Engineer: The target is an ACB domain-containing protein: MSEEISAQLKNEFNETSELAKSLPIGVTNQEKLQLYAHFKQANEGDINTDRPGMMDFAGKAKWDEWNKLKGMSKQAAMEKYIQVYKDLKAKYVKD

The starting binder is an antibody Fv: VH: EVQLLESGGGLVQPGGSLRLSCAASGLTIGNYRSTWVRQAPGKGLEWVSGITGGWDLTYYADSVKGRFTISRDNSKNTLYLQMNSLRAEDTAVYYCAKAGQLRPSLDYWGQGTLVTVSS VL: DIQMTQSPSSLSASVGDRVTITCRSSQGLNKLFAWYQQKPEKAPQSLIYAASNLASGVPSRFSGSGSGTDFTLTISNLQPEDFATYYCQQMKNQILTFGGGTKVEIK

This is the structural model for those sequences.
């Protein structure tokens, strides 16, 4: 059995992705790109599109960050997403 | 202390418009998910719209989509609801509320402002 | 697309009673679930968050339980100040959905 992503990990990932949208304004664009890239790798696996063209700077940044994760398993991407979120929570959330 | 103060309610004809404001004090409103929730007289709570903190994403109930616009002005620490094409069923007390940073629950609510849509 | 079925819509109880309010979601969801108390002429107040955690200042006679589709609010040793309307609330895909409410009345 190659697919053994536990229900617990899937639930934690889904809850984390809902909560990540509530991170405060101070989170930087690069930090958001880390969440974006791991989210895409977790849901879709390796990047499967061409790098966007010359005038799409935001699309290039998103593509580049996702491309760095090529070869990472979906399970590992879920785990890393959760860890990235926990690090951002510790850095920016004061409650 | 945290306070949310709604204003801008009133009597309006069907098809009309109102802009509600929610002035926040004791916190920086942009650090939290913020919402509008309404309650028709004698009825239950209905979520209307929300705006996320650091992502500026907006969300709407199907009943108001295309007619209402939520926004936030961080320099004034104020949340807004622009309500257009108002209908009788939009009559309600409108509450401003904010979530905690790590929870969907709405931990602070304003006192509400009444919107009456009457022909 | 979440439908929230809250039951009962009302109940009568005496001080000291144990009451149970249920909320059923149309979809199996995570624990992004909350309960609110609303007294007449007042704004709602947070009671329970994340299905089972008491909000600040909420007495321990309140408890929440459940996961997936079925959630329960229990009030043990009902007090005069607990006569109010209670609402459940769920979030999925950033959409909030409230249950229809349960009015708890003194008998």
């Amino acid at each position: 059995m190659s697919e053994e992503i536990s229900a617990q990990l899937k639930n934690e990932f889904n809850e984390t992705s809902e909560l990540a949208k509530s991170l405060p304004i101070g989170v930087t664009n690069q930090e958001k790109l880390q969440l974006y890239a791991h989210f895409k790798q977790a849901n879709e696996g390796d990047i499967n599109t061409d790098r966007p063209g010359m005038m799409d700077f935001a699309g290039k940044a998103k593509w580049d960050e996702w491309n760095k994760l090529k070869g990472m398993s979906k399970q590992a991407a879920m785990e890393k997403y959760i860890q990235v979120y926990k690090d951002l929570k510790a850095k920016y959330v004061k409650d | 202390e945290v306070q949310l103060l709604e204003s801008g309610g009133g009597l309006v004809q069907p098809g009309g418009s109102l802009r509600l404001s929610c002035a926040a004090s004791g916190l920086t409103i942009g650090n939290y998910r913020s919402t509008w929730v309404r309650q028709a007289p004698g009825k239950g709570l209905e979520w209307v719209s929300g705006i996320t903190g650091g992502w500026d994403l907006t969300y709407y109930a199907d009943s108001v989509k295309g007619r209402f616009t939520i926004s936030r002005d961080n320099s004034k620490n104020t949340l807004y609801l622009q309500m257009n094409s108002l209908r009788a069923e939009d009559t309600a007390v409108y509450y401003c509320a904010k979530a905690g940073q790590l929870r969907p629950s709405l931990d602070y609510w304003g006192q509400g402002t009444l919107v009456t849509v009457s022909s | 697309d979440i439908q929230m079925t809250q039951s009962p819509s009302s109940l009568s109880a005496s001080v000291g009673d144990r009451v149970t309010i249920t909320c059923r979601s149309s979809q199996g969801l995570n624990k992004l679930f909350a309960w609110y108390q609303q007294k007449p002429e007042k704004a709602p107040q947070s009671l329970i968050y994340a299905a089972s955690n008491l909000a600040s200042g909420v007495p321990s006679r309140f408890s929440g339980s459940g996961s997936g589709t079925d959630f329960t609010l229990t009030i043990s040793n009902l007090q005069p100040e607990d006569f109010a309307t209670y609402y459940c609330q769920q979030m999925k895909n950033q959409i909030l959905t409230f249950g229809g409410g349960t009015k708890v009345e003194i008998k």

How does it sit?

Analyst: It has no reliably predicted position on the target. Structures and outcomes here are computed rather than measured, with each effect judged by comparing modelled interfaces. HC and LC mark the binder's heavy and light chains, and numbering runs sequentially along each chain. Each variant is compared with the reference, the best design so far.

Engineer: I'm thinking about HC Y32->L/G54->A, in CDR-H1 and CDR-H2. Worth it?

Analyst: Neither original residue has dependable contacts. Probably not worth it; binding is predicted to fall. The pose stays uncertain, and neither replacement can be singled out.

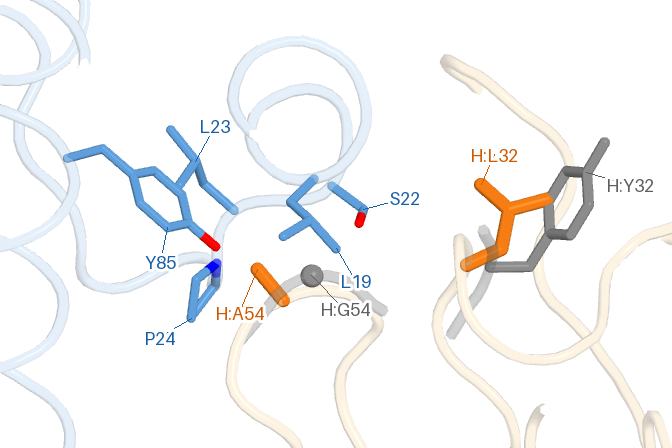
HC Y32->L/G54->A with target L19, S22, L23, P24 and Y85, the old binder overlaid on the new pose, with old side chains gray, new ones orange and target residues blue. Here and below, any dashes link polar atoms that lie close in one sampled model; a bond that most other predictions lack is treated as absent in the text.

Engineer: Assess whether HC G54->H alone damages binding.

Analyst: It does; predicted binding suffers. With no settled pose for glycine or histidine, contacts offer no explanation.

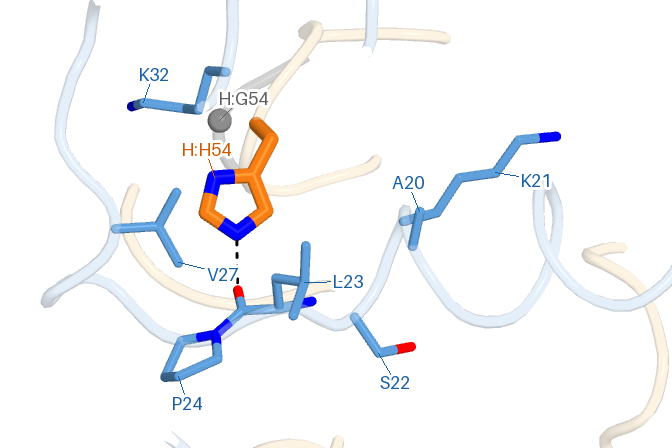
HC G54->H overlaid on the new pose, with target A20 through P24, V27 and K32.

Engineer: Does HC Q101->N/LC Q94->E, in the two CDR3 loops, sacrifice binding strength?

Analyst: Neither glutamine has an identifiable partner, and yes, modelled strength drops. One side chain shortens and the other becomes negative, but the placement is too doubtful to suggest a cause.

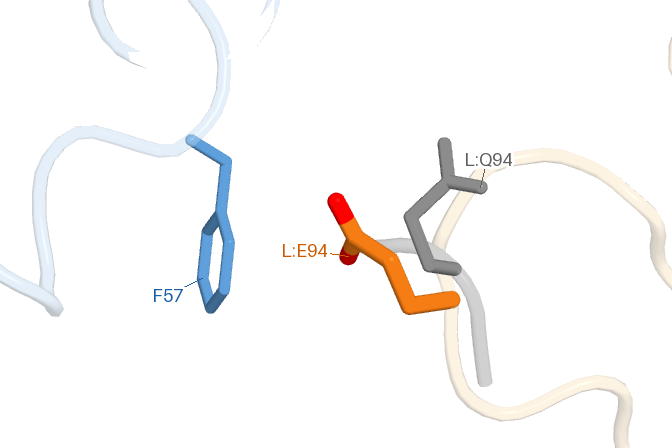
LC Q94->E overlaid on the new pose, with target F57.

Engineer: Is HC G54->L/LC Q94->M worth making?

Analyst: Probably not; weaker binding is expected. Both replacements add hydrophobic surface, but contacts are unreliable before and after.

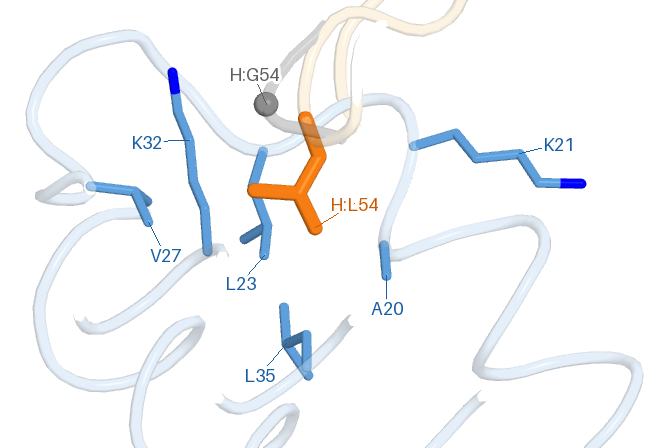
HC G54->L overlaid on the new pose, with target A20, K21, L23, V27, K32 and L35.

Engineer: Assess whether HC G54->D hurts binding.

Analyst: It does in the prediction. The carboxylate leaves the pose unresolved, and the starting design remains the reference.

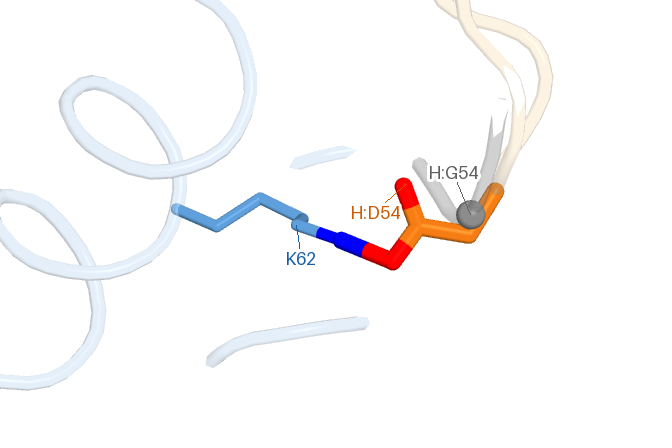
HC G54->D overlaid on the new pose, with target K62.

Engineer: Does HC G100->R, in CDR-H3, sacrifice strength?

Analyst: The glycine has no assignable contacts. No, predicted strength improves greatly, and this becomes the reference. The binder now has a defined pose, yet the arginine only grazes target D95, too little to explain the gain. Replacing a flexible glycine may restrict the loop to a useful shape.

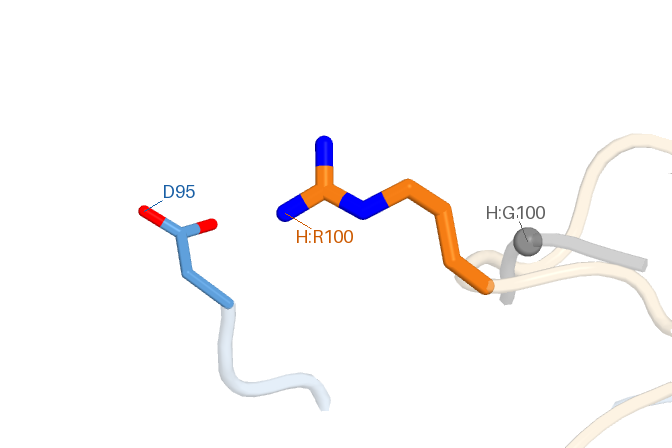
HC G100->R with target D95.

Engineer: What about HC N31->Y/T52->W? Worth it?

Analyst: HC N31 rests against target P24, while HC T52 lies against target K21 and hydrogen-bonds to its backbone. Little change in binding is expected, so the reference stays. Tyrosine keeps the proline contact, and tryptophan covers target K21 and S22 without that hydrogen bond. New bonds from HC R33 to target E18's backbone and from HC L102's backbone to target S22 may compensate.

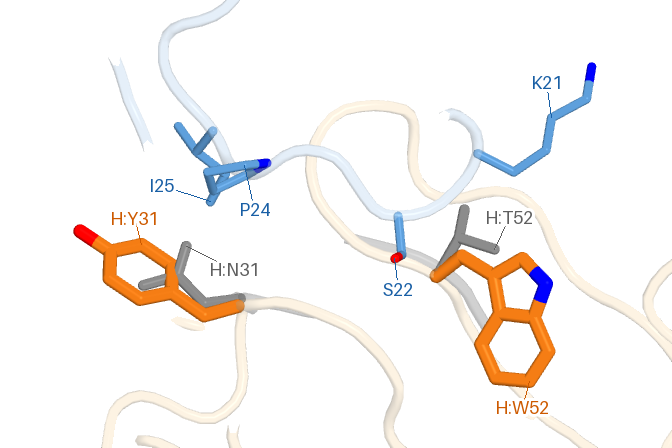
HC N31->Y/T52->W with target K21, S22, P24 and I25.

Engineer: Assess whether LC Q94->G damages binding.

Analyst: The glutamine touches target K21 and hydrogen-bonds to target E18 through both side chain and backbone. Predicted binding is stable, and the reference is unchanged. Glycine keeps the backbone bond, while LC L29 and N30 pick up contacts with target E15, perhaps offsetting the missing side chain.

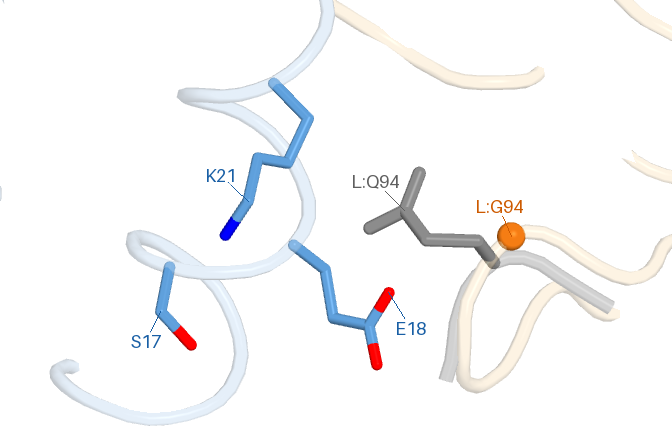
LC Q94->G with target S17, E18 and K21.

Engineer: Does LC L29->F/M91->Q cost strength?

Analyst: LC L29 has no consistent partner, and LC M91 leans on target E18. No, modelled strength improves, and both replacements carry forward. Phenylalanine lies along the target helix at N11, N14 and E15, and glutamine hydrogen-bonds to target E18, though LC L32 loses target E15. The larger ring plausibly adds coverage and an amide suits a carboxylate, but their contributions aren't separated.

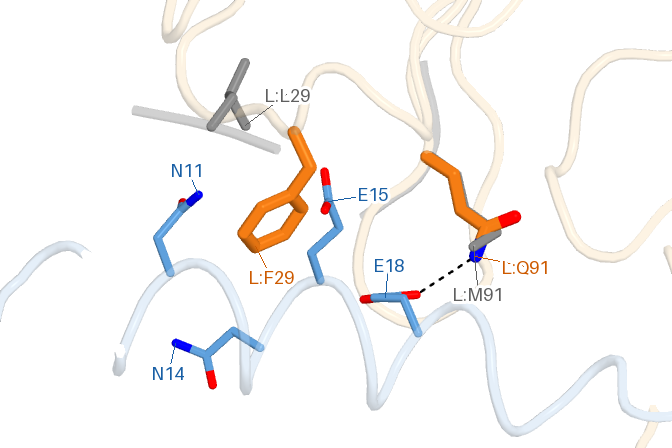
LC L29->F/M91->Q overlaid on the new pose, with target N11, N14, E15 and E18.

Engineer: I'm considering HC G54->A/LC L32->F. Worth it?

Analyst: HC G54's backbone bonds to target K32, and LC L32 sits against target E18 and L19. It probably is worth it: a gain in binding is predicted, making this the reference.

Alanine keeps that bond, adds a backbone-to-backbone bond with target L23, and nestles against target L23 and V27. Phenylalanine spans target E15, E18 and L19. LC K31 trades a backbone bond to target E15 for a salt bridge, HC T52 bonds to target K21's backbone, and LC Q94 loses a bond to target E18. Fuller packing may explain the gain, but credit belongs to the pair, especially as the same alanine appears in a losing variant with HC Y32->L.

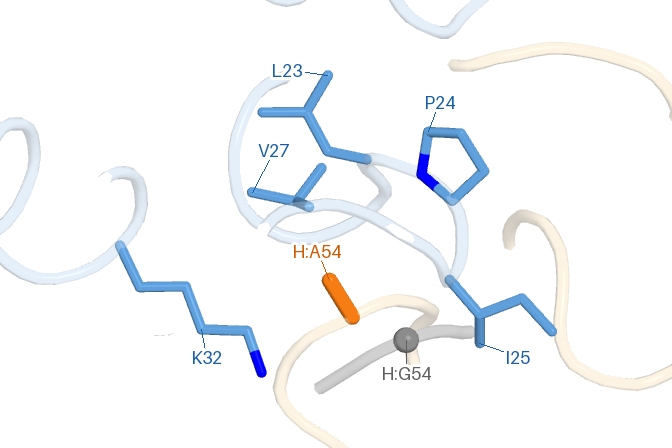
HC G54->A with target L23, P24, I25, V27 and K32.

Engineer: Assess whether HC Q101->I/LC K92->Y harms binding.

Analyst: HC Q101 hydrogen-bonds to target K94's backbone, and LC K92 only brushes target E18. Predicted binding suffers. Isoleucine meets target V93 but cannot make that bond, and tyrosine remains peripheral. HC Y32 loses target V93, and LC K31 loses its salt bridge. The lost polar contacts may outweigh the new packing.

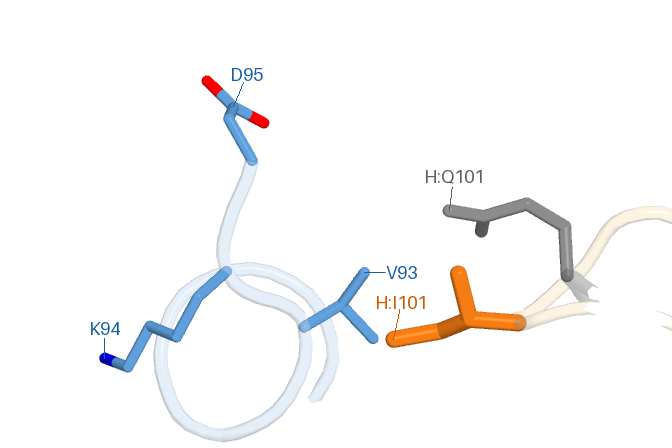
HC Q101->I with target V93, K94 and D95.

Engineer: Does HC N31->R/LC F32->T sacrifice strength?

Analyst: HC N31 touches target P24 and bonds to target I25's backbone; LC F32 covers target E15, E18 and L19. Yes, predicted strength falls sharply. Arginine keeps the proline contact but bonds to target Y92's backbone instead, while threonine hardly reaches the helix. HC T52's hydrogen bond and LC K31's salt bridge also go. Losing the ring's coverage is a plausible cause, though it isn't isolated.

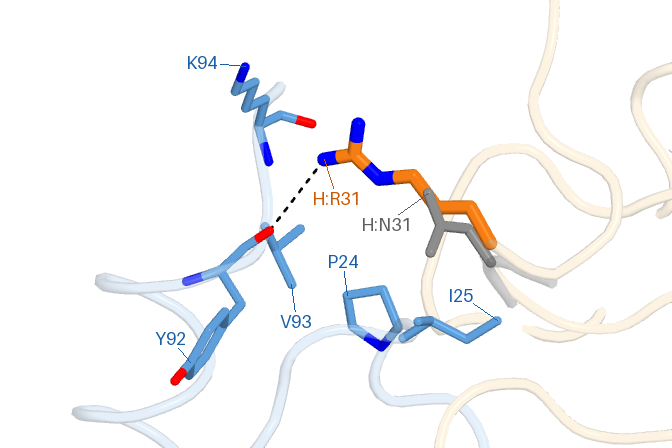
HC N31->R with target P24, I25, Y92, V93 and K94.

Engineer: Is HC Q101->I worthwhile by itself, replacing the glutamine that bonds to target K94?

Analyst: Probably not; binding is predicted to fall. Isoleucine again meets target V93, but HC L102 loses target L23 and Y85, and LC K31's salt bridge disappears. The glutamine's hydrogen bond may help hold CDR-H3 in position.

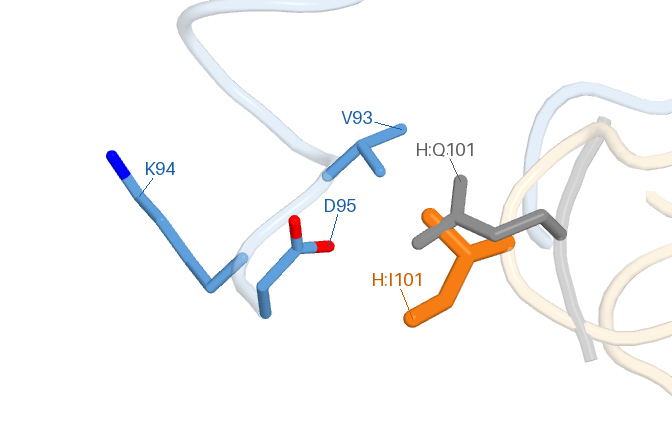
HC Q101->I with target V93, K94 and D95.

Engineer: Assess whether HC G53->L damages binding.

Analyst: The glycine only skims target K21, S22 and L23. Modelled binding suffers badly. Leucine makes little contact itself, HC N31 and T52 lose their bonds to the target backbone, and HC L57 leaves target K21. The added bulk probably stops the loops from seating closely.

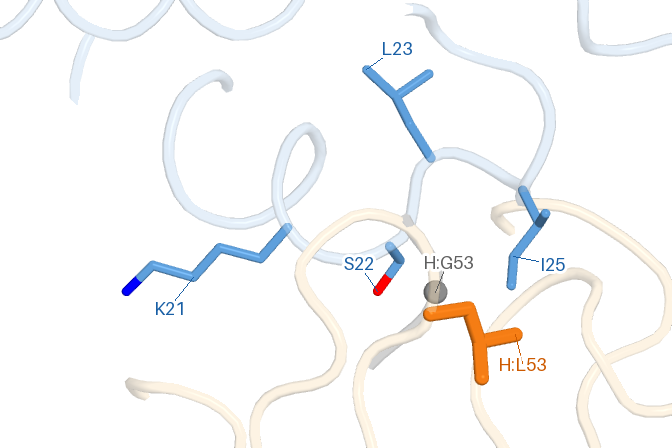
HC G53->L with target K21, S22, L23 and I25.

Engineer: Does HC R33->H/Q101->I give up strength?

Analyst: HC R33 lightly touches target S22, and HC Q101 bonds to target K94's backbone. Yes, a large loss is predicted. Histidine's contact stays marginal, and isoleucine meets target P24 and V93, both of which HC Y32 loses. HC N31's hydrogen bond goes too. The drop exceeds that for isoleucine alone, suggesting that HC R33 has an indirect supporting role.

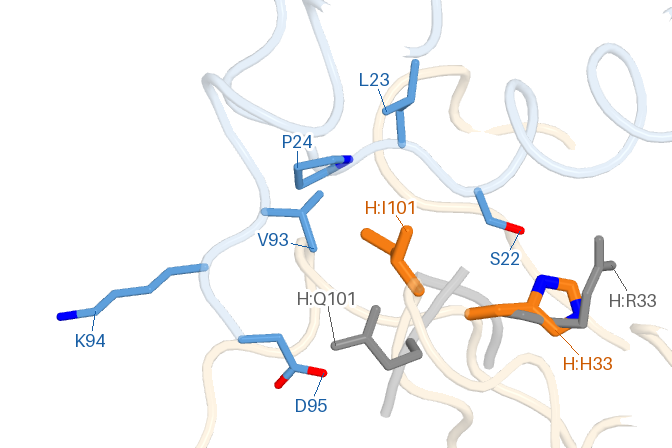
HC R33->H/Q101->I with target S22, L23, P24, V93, K94 and D95.

Engineer: I'm thinking about HC N31->R/LC Q94->G. Worth it?

Analyst: HC N31 rests on target P24 and bonds to target I25's backbone, while LC Q94 hydrogen-bonds to target E18 and lies against it and target K21. Probably not worth it; binding is predicted to fall, so the reference stays. Arginine keeps only the proline contact, glycine keeps only its backbone bond to target E18, and HC Y32 loses target P24. Since LC Q94->G alone changes little on an earlier reference, the arginine and its missing bond to target I25 are the likelier cause, though this variant doesn't isolate it.

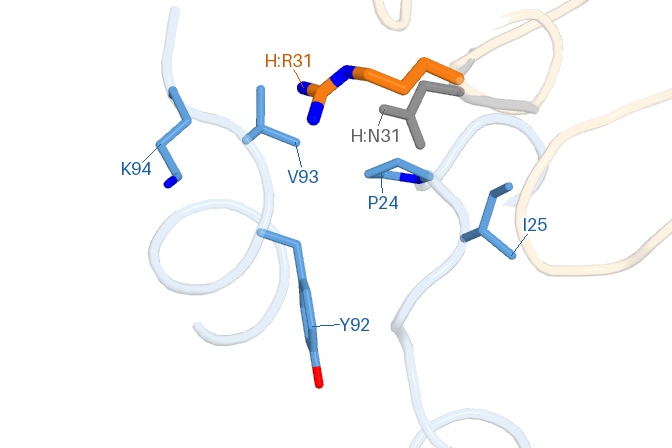
HC N31->R with target P24, I25, Y92, V93 and K94.

Engineer: Which design comes out best?

Analyst: The one carrying HC G54->A/G100->R and LC L29->F/L32->F/M91->Q: VH: EVQLLESGGGLVQPGGSLRLSCAASGLTIGNYRSTWVRQAPGKGLEWVSGITGAWDLTYYADSVKGRFTISRDNSKNTLYLQMNSLRAEDTAVYYCAKARQLRPSLDYWGQGTLVTVSS VL: DIQMTQSPSSLSASVGDRVTITCRSSQGFNKFFAWYQQKPEKAPQSLIYAASNLASGVPSRFSGSGSGTDFTLTISNLQPEDFATYYCQQQKNQILTFGGGTKVEIK

It is predicted to bind far better than the start, with moderate confidence in its interface.

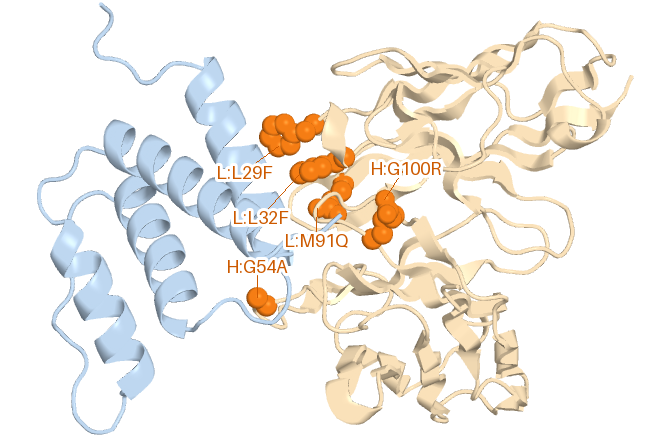
The whole final complex, with the target pale blue, the binder pale orange and side chains that differ from the start as orange spheres.

Engineer: What does this target want from a binder?

Analyst: Along the target helix from N11 to L19, the predictions favor aromatic rings at LC 29 and 32 and a positive LC K31 opposite target E15. Target E18 takes hydrogen bonds from LC Q91 and the backbones of LC N93 and Q94.

Around target K21 to V27, they favor a close fit: glycine at HC 53, a small alanine at HC 54, and polar HC N31 and T52 bonding to the target backbone. HC Y32, W55 and L57 supply the packing. Near the target's C-terminus, they favor glutamine at HC 101 and a hydrophobic HC L102 against target Y85, K89 and V93. Arginine at HC 100 brings the clearest predicted gain despite scant contact.

They argue against bulk at HC 53 and isoleucine at HC 101. Arginine at HC 31, histidine at HC 33 and threonine at LC 32 also look unfavorable, though that evidence comes only from paired replacements.